Side-chain replacements in a nanobody against a Peptostreptococcaceae sigma factor

Target sigma factor, possibly a single domain of it: MQDTLIIKYIKKRKQEGIEMLIDKYSGLIASIVRNNLGKLTNYEEECVSDVFLAIWDNIEYFEKDKNTFKNWICVIAQYKAINYKKKYLEILIHLK

Starting nanobody (VHH, 112 residues): EVQLVESGGGLVQAGGSLRLSCVASGINSGLKFMAWYRQPPGNERDWVATIYGGRTRYADSVKGRFTVSRDNAKNTLYLQMNSLEPEDTATYYCWDIMRRIWGQGTLVTVSS

The site is mostly helical. Target I18, I22, F52, L53 and W56 offer nonpolar surface, target E19, D23, E46, D50 and D57 supply negative charge, and a target loop adds R13 and K14. The starting nanobody meets this site with all three CDRs and with framework residues Y37, E44, W47 and W102. Numbering runs sequentially along each chain and follows no antibody scheme.

All structures and outcomes here are computed, and none has been confirmed by experiment. Each step makes one or two replacements in the incumbent, the best nanobody so far, and is judged against it.

Step 1. By the model's reckoning, the variant with R57K and W95L is a weaker binder than the incumbent. In the starting design, R57 in CDR2 forms a salt bridge with target D57, and W95 in CDR3 lies against target Q15, I18 and E19. The variant cannot be placed reliably on the target. Leucine may cover too little of the surface that tryptophan spans, but its effect is not separated from that of R57K. Neither is kept.

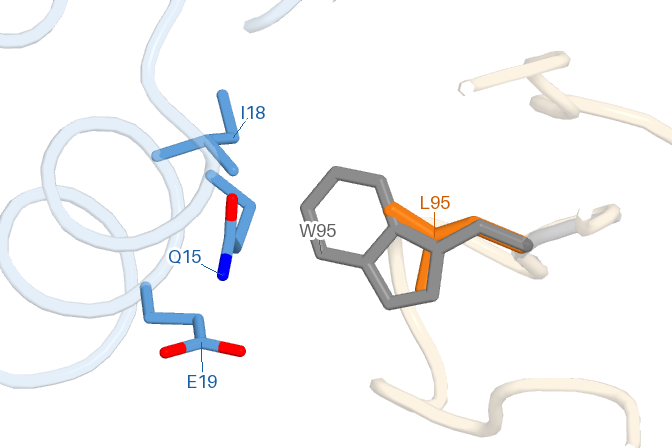
W95L beside target Q15, I18 and E19, with the old side chain in gray, the new one in orange and target residues in blue. Here and below, any dashes link polar atoms that lie close in one sampled model; the text follows the consensus of the predictions, so the two can differ.

Step 2. R55W with M98F is likely a setback. R55 in CDR2 sits near the like charge of target K80, while M98 in CDR3 rests on target S49 and F52. The pair removes that possible repulsion but adds two bulky rings, and no dependable binding geometry emerges. Either ring could be hard to accommodate. The starting design stays.

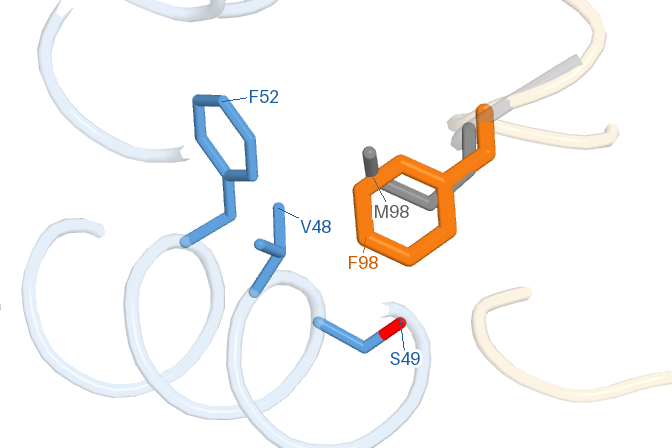
M98F with target V48, S49 and F52.

Step 3. K32M is a predicted loss for binding. K32 in CDR1 lies against target E46 and forms a salt bridge with it. Methionine has a similar reach without the charge, and the variant's position on the target is uncertain. This suggests that the charge helps seat the starting design, which remains the incumbent.

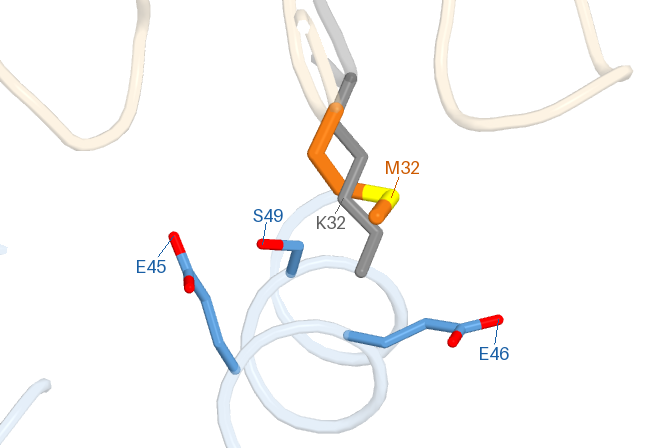
K32M with target E45, E46 and S49.

Step 4. The K32P variant is expected to lose affinity for the target. Proline also gives up the charge that pairs with target E46, and it restricts the CDR1 backbone. Again the complex is poorly defined. The missing charge is the simplest explanation common to both replacements here, and K32 is retained.

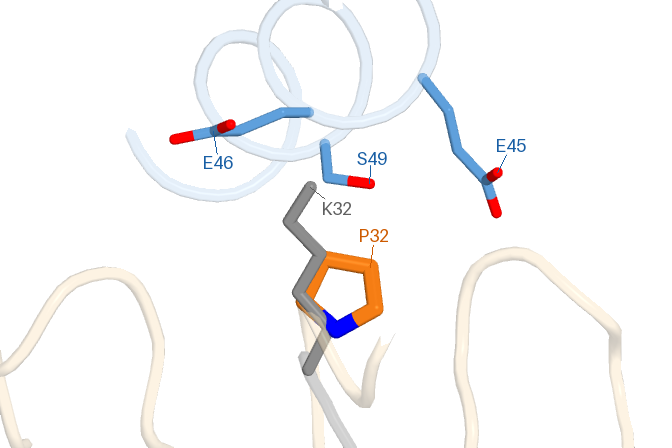
K32P beside target E45, E46 and S49.

Step 5. Under R55Y and W95S, modelled binding to the target is impaired. Tyrosine removes the positive charge near target K80, while serine leaves little side chain to cover target Q15, I18 and E19. The new contacts cannot be read with confidence. As in step 1, loss of the tryptophan is a plausible cause that is not tested alone. Both replacements are dropped.

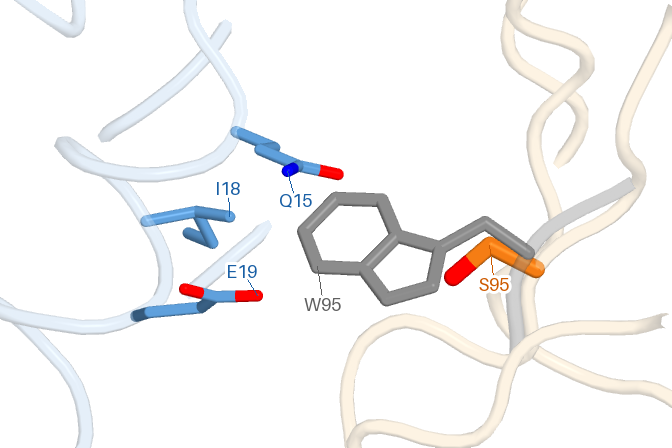
W95S with target Q15, I18 and E19.

Step 6. The model rates the Y52F variant a stronger binder than the incumbent. Y52 in CDR2 hydrogen-bonds to the backbone of target E46 and touches target D50 and L53. Phenylalanine loses that bond and settles against target F52 and L53, so the ring may suit this nonpolar patch better without its hydroxyl. Elsewhere, binder F33 gains contact with target S49, and binder Y37 a hydrogen bond to the backbone of target Q15. Binder M98 and R100 lose contact with target F52 and I22, respectively. Y52F is carried forward.

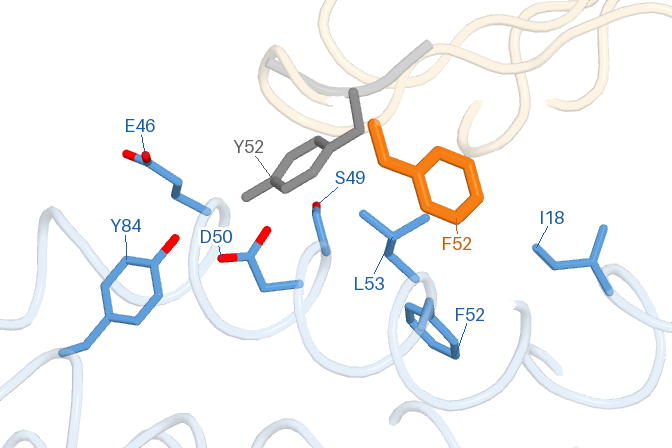
Y52F among target I18, E46, S49, D50, F52, L53 and Y84.

Step 7. G53R is likely an improvement. G53 in CDR2 has no steady contact, whereas arginine reaches target E46, lies against it and forms a salt bridge. That pairing appears to outweigh the nearby positive charge of target K87. Other contacts shift too: binder F33 gains target F52 and L53, and binder D46 pairs with target K14, while the new hydrogen bond from binder Y37 is among those lost. G53R joins the incumbent.

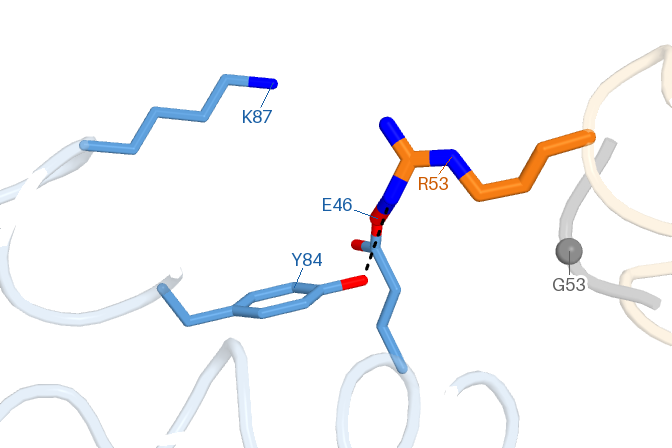
G53R with target E46, Y84 and K87.

Step 8. R100N is a large computed loss for binding. R100 in CDR3 runs along target I22 and forms a salt bridge with target D23. Asparagine is short and neutral, probably ill suited to either role, and the variant finds no convincing placement. R100 stays.

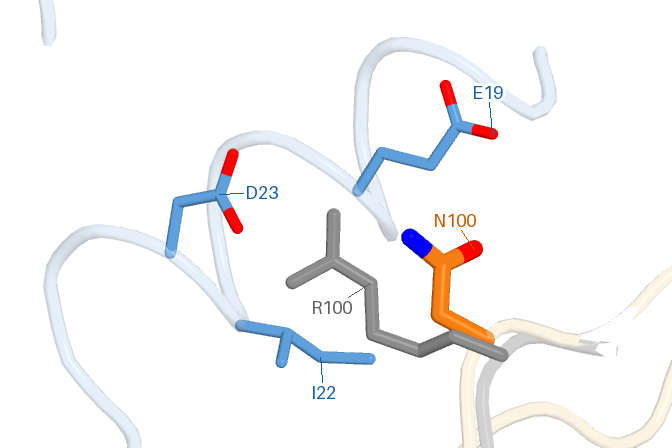
R100N with target E19, I22 and D23.

Step 9. The variant with F33L and R55K is predicted to gain a great deal of affinity. F33 in CDR1 touches target S49, F52 and L53, of which leucine keeps only S49. In the incumbent, R55 now forms a salt bridge with target D50. Lysine preserves it and adds contact with target L53, though it remains near target K80. The smaller side chains may fit better around target L53, but these modest changes do not readily explain so large a gain, and neither replacement can be credited alone. Both are carried forward.

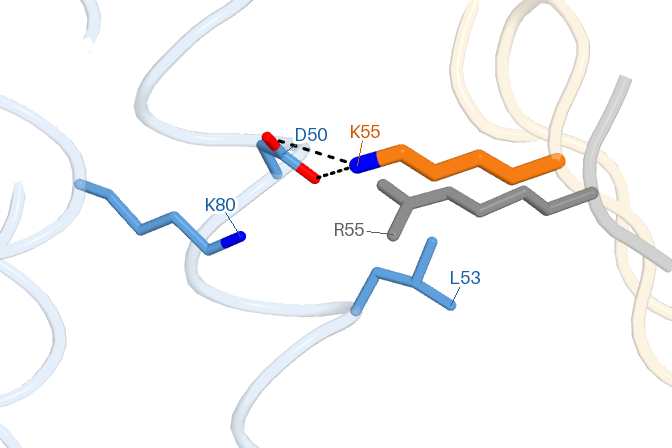
R55K with target D50, L53 and K80.

Step 10. Under T50R, predicted binding is severely impaired. T50 in CDR2 only grazes target L53 and W56, and the arginine variant yields no trustworthy complex. A long, charged side chain is probably a poor match for this nonpolar spot, where it would have to shed water. The incumbent stands.

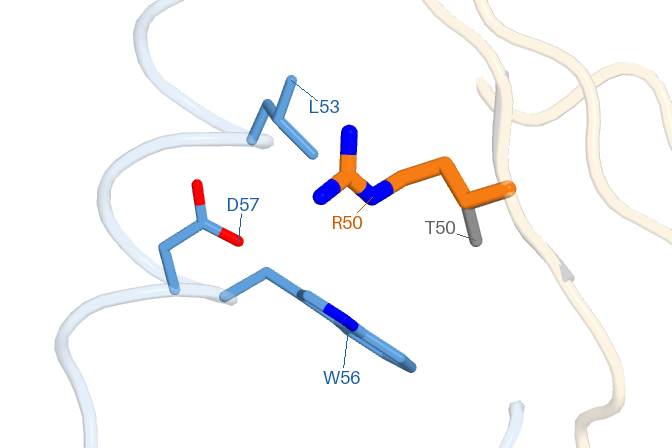
T50R laid onto the earlier design's pose, with target L53, W56 and D57.

Step 11. By the model's reckoning, the R53L variant is a much weaker binder than the incumbent. Leucine cannot reproduce the salt bridge from R53 to target E46, and the nanobody's placement becomes uncertain. Earlier designs manage with glycine here, so the cost may also reflect putting a nonpolar group beside a carboxylate. R53 is retained.

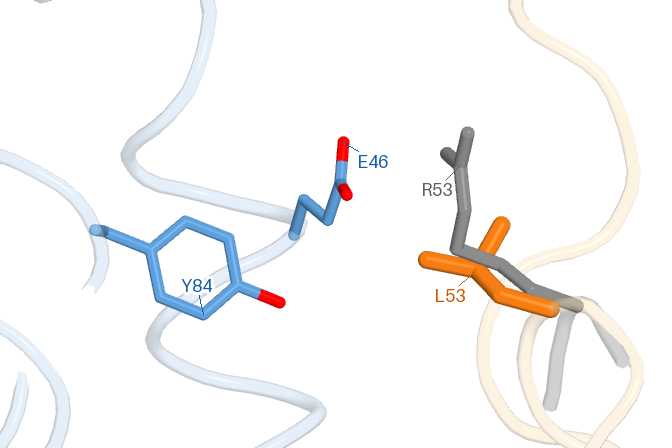
R53L with target E46 and Y84.

Step 12. W95F with M98Y is likely a major setback. Where W95 covers target Q15, I18 and E19, phenylalanine only brushes E19. Binder residue 98 moves from target F52 to target E45 and V48. Binder R99 takes over from K32 in pairing with target E45, binder L33 gains target F52, and binder Y37 loses its hydrogen bond to the backbone of target R13. Reduced coverage at position 95 could explain the result, although M98Y may contribute. Neither is kept.

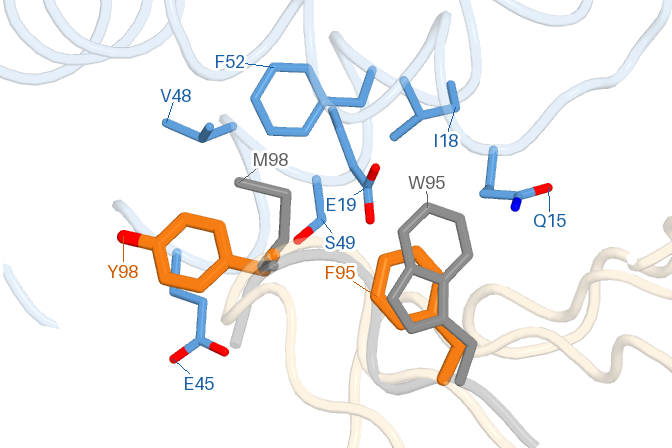
W95F and M98Y with target Q15, I18, E19, E45, V48, S49 and F52.

Step 13. T50L is a predicted gain for binding. Leucine turns the glancing contact of threonine into real packing against target L53 and W56, while binder L33 loses contact with target S49. Read with step 10, this suggests that the position has room for a somewhat longer side chain if it is nonpolar. T50L enters the incumbent.

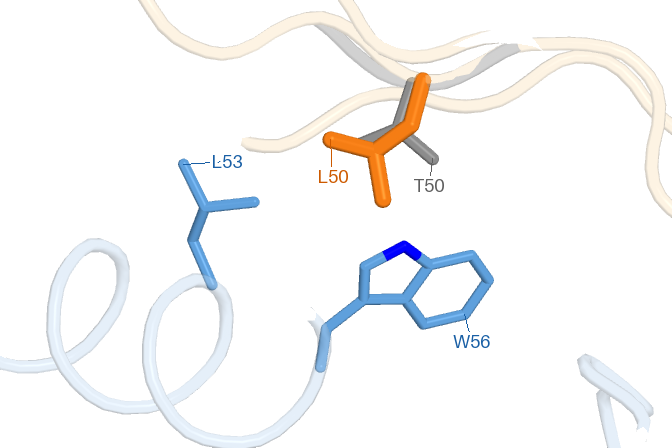
T50L with target L53 and W56.

Step 14. The R100V variant is expected to lose affinity. Valine keeps the contact with target I22 and adds one with target E19, but the salt bridge to target D23 is gone. The retained packing may be why the loss is milder than with asparagine, yet it does not seem to make up for the charge. The replacement is dropped.

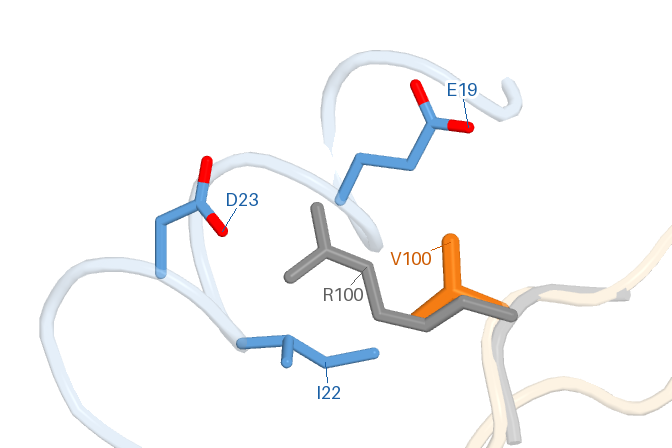
R100V beside target E19, I22 and D23.

Step 15. Computed binding under R57H is impaired. The salt bridge from binder R57 to target D57 becomes a hydrogen bond. Histidine is shorter and mostly uncharged at neutral pH, so it probably attracts the carboxylate less even though it still reaches it. R57 stays.

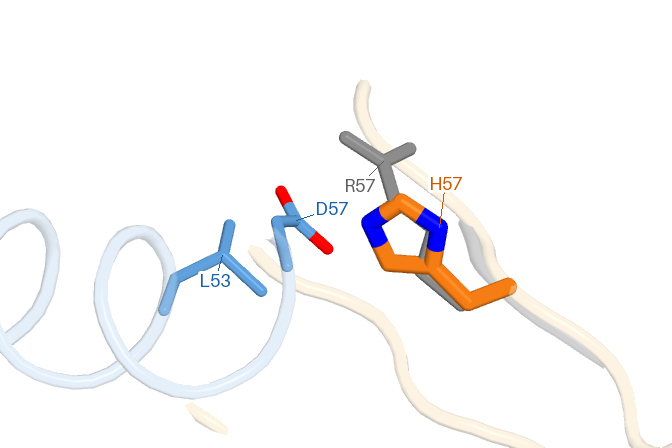
R57H with target L53 and D57.

Step 16. The model rates the W95K variant a far weaker binder than the incumbent. Lysine forms a salt bridge with target E19 but gives up the packing across target Q15, I18 and E19. Framework hydrogen bonds also disappear, from binder Y37 to target R13 and from binder R45 to target K14. This step isolates position 95, and suggests that the broad ring both covers the helix and helps hold the framework against the neighboring target loop. W95 is retained.

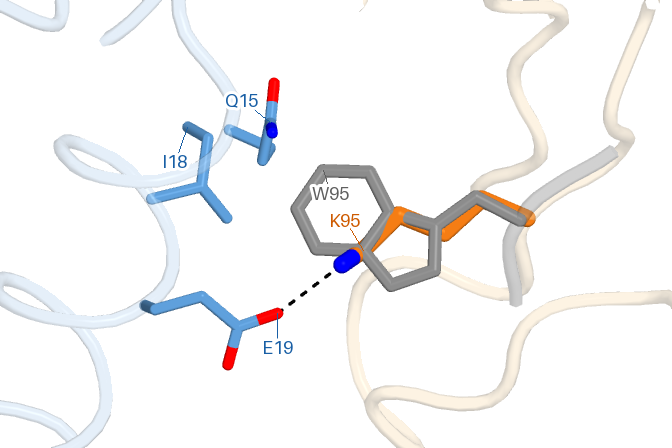
W95K with target Q15, I18 and E19.

Step 17. S29G is likely a wash. Neither serine nor glycine at this CDR1 position makes a lasting contact with the target, and any added loop flexibility has no evident effect. The incumbent keeps S29.

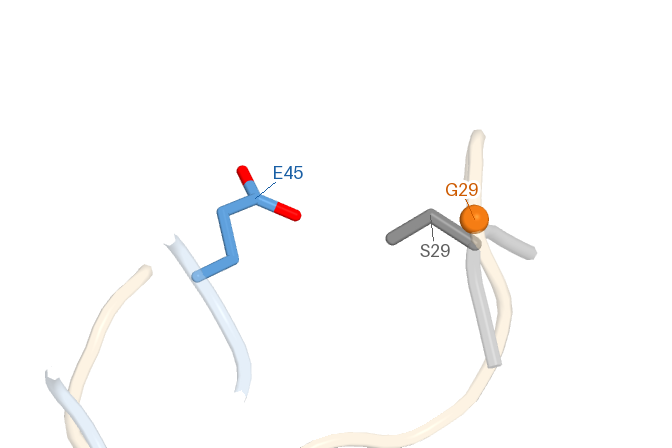
S29G with target E45.

Step 18. L50W with R53V is a large predicted loss for binding. Tryptophan keeps target L53 and W56 and also reaches target I18, and binder L33 regains target S49. Valine still touches target E46 but cannot form the salt bridge. The result echoes R53L and is consistent with a need for that charge, though crowding by tryptophan cannot be excluded. Both replacements are dropped.

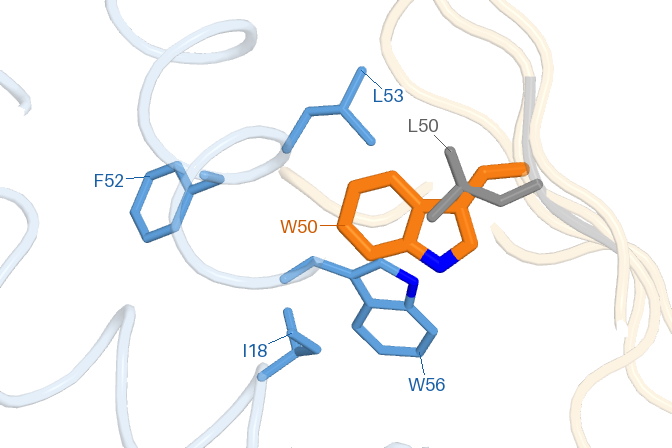
L50W with target I18, F52, L53 and W56.

Step 19. The variant with L31Y and R100K is expected to keep about the affinity of the incumbent. L31 in CDR1 has no steady contact, whereas tyrosine hydrogen-bonds to target E45 and lies against target E45 and E46. Lysine preserves the contact with target I22 and the salt bridge to target D23, and also touches target E19. It looks like a workable substitute for arginine, although the two replacements could have offsetting effects. Neither is carried forward.

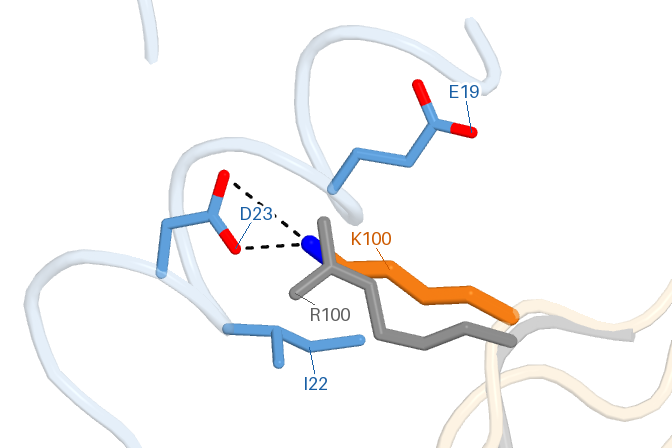
R100K with target E19, I22 and D23.

The best design is the incumbent from step 13, carrying F33L, T50L, Y52F, G53R and R55K. It is predicted to bind far better than the starting nanobody, with a confidently modelled interface.

Final sequence: EVQLVESGGGLVQAGGSLRLSCVASGINSGLKLMAWYRQPPGNERDWVALIFRGKTRYADSVKGRFTVSRDNAKNTLYLQMNSLEPEDTATYYCWDIMRRIWGQGTLVTVSS

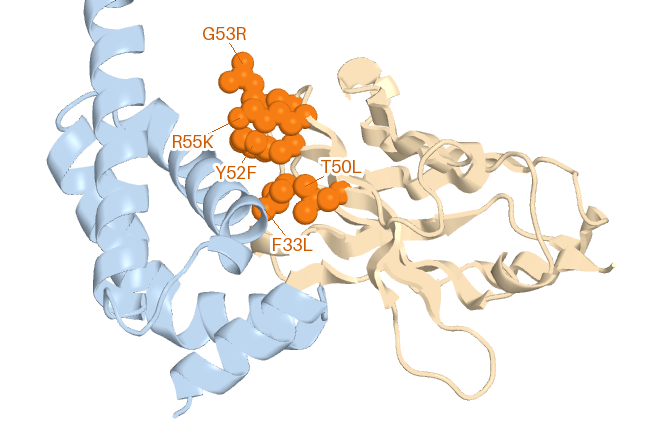
The whole final complex, with the target in pale blue, the binder in pale orange and the side chains that differ from the start as orange spheres.

Against this target, the predictions favor a binder that covers the nonpolar surface and sets positive charges against the acidic residues. In CDR2, that means leucine at 50 against target L53 and W56, and phenylalanine at 52 against target E46, S49, D50 and L53. Alongside them, binder R53, K55 and R57 pair with target E46, D50 and D57, respectively. The preference for K55 is established only together with L33.

In CDR3, the predictions favor tryptophan at 95 across target Q15, I18 and E19, and a long, positive side chain at 100 that lies along target I22 and reaches target D23. Binder I97 and M98 add packing against target I18 and F52. Framework residues Y37, E44, R45, D46, W47 and W102 engage target R13 to Q15, though no step tests them.

The predictions disfavor smaller side chains at binder position 95, even one that gains a salt bridge, as well as arginine at 50 and neutral residues at 53, 57 or 100. Removing binder K32 is also disfavored in the starting design, although it is not among the final contacts. Added contacts alone are a poor guide, since several variants gain them while losing a salt bridge or the coverage of W95 and are predicted to bind more weakly.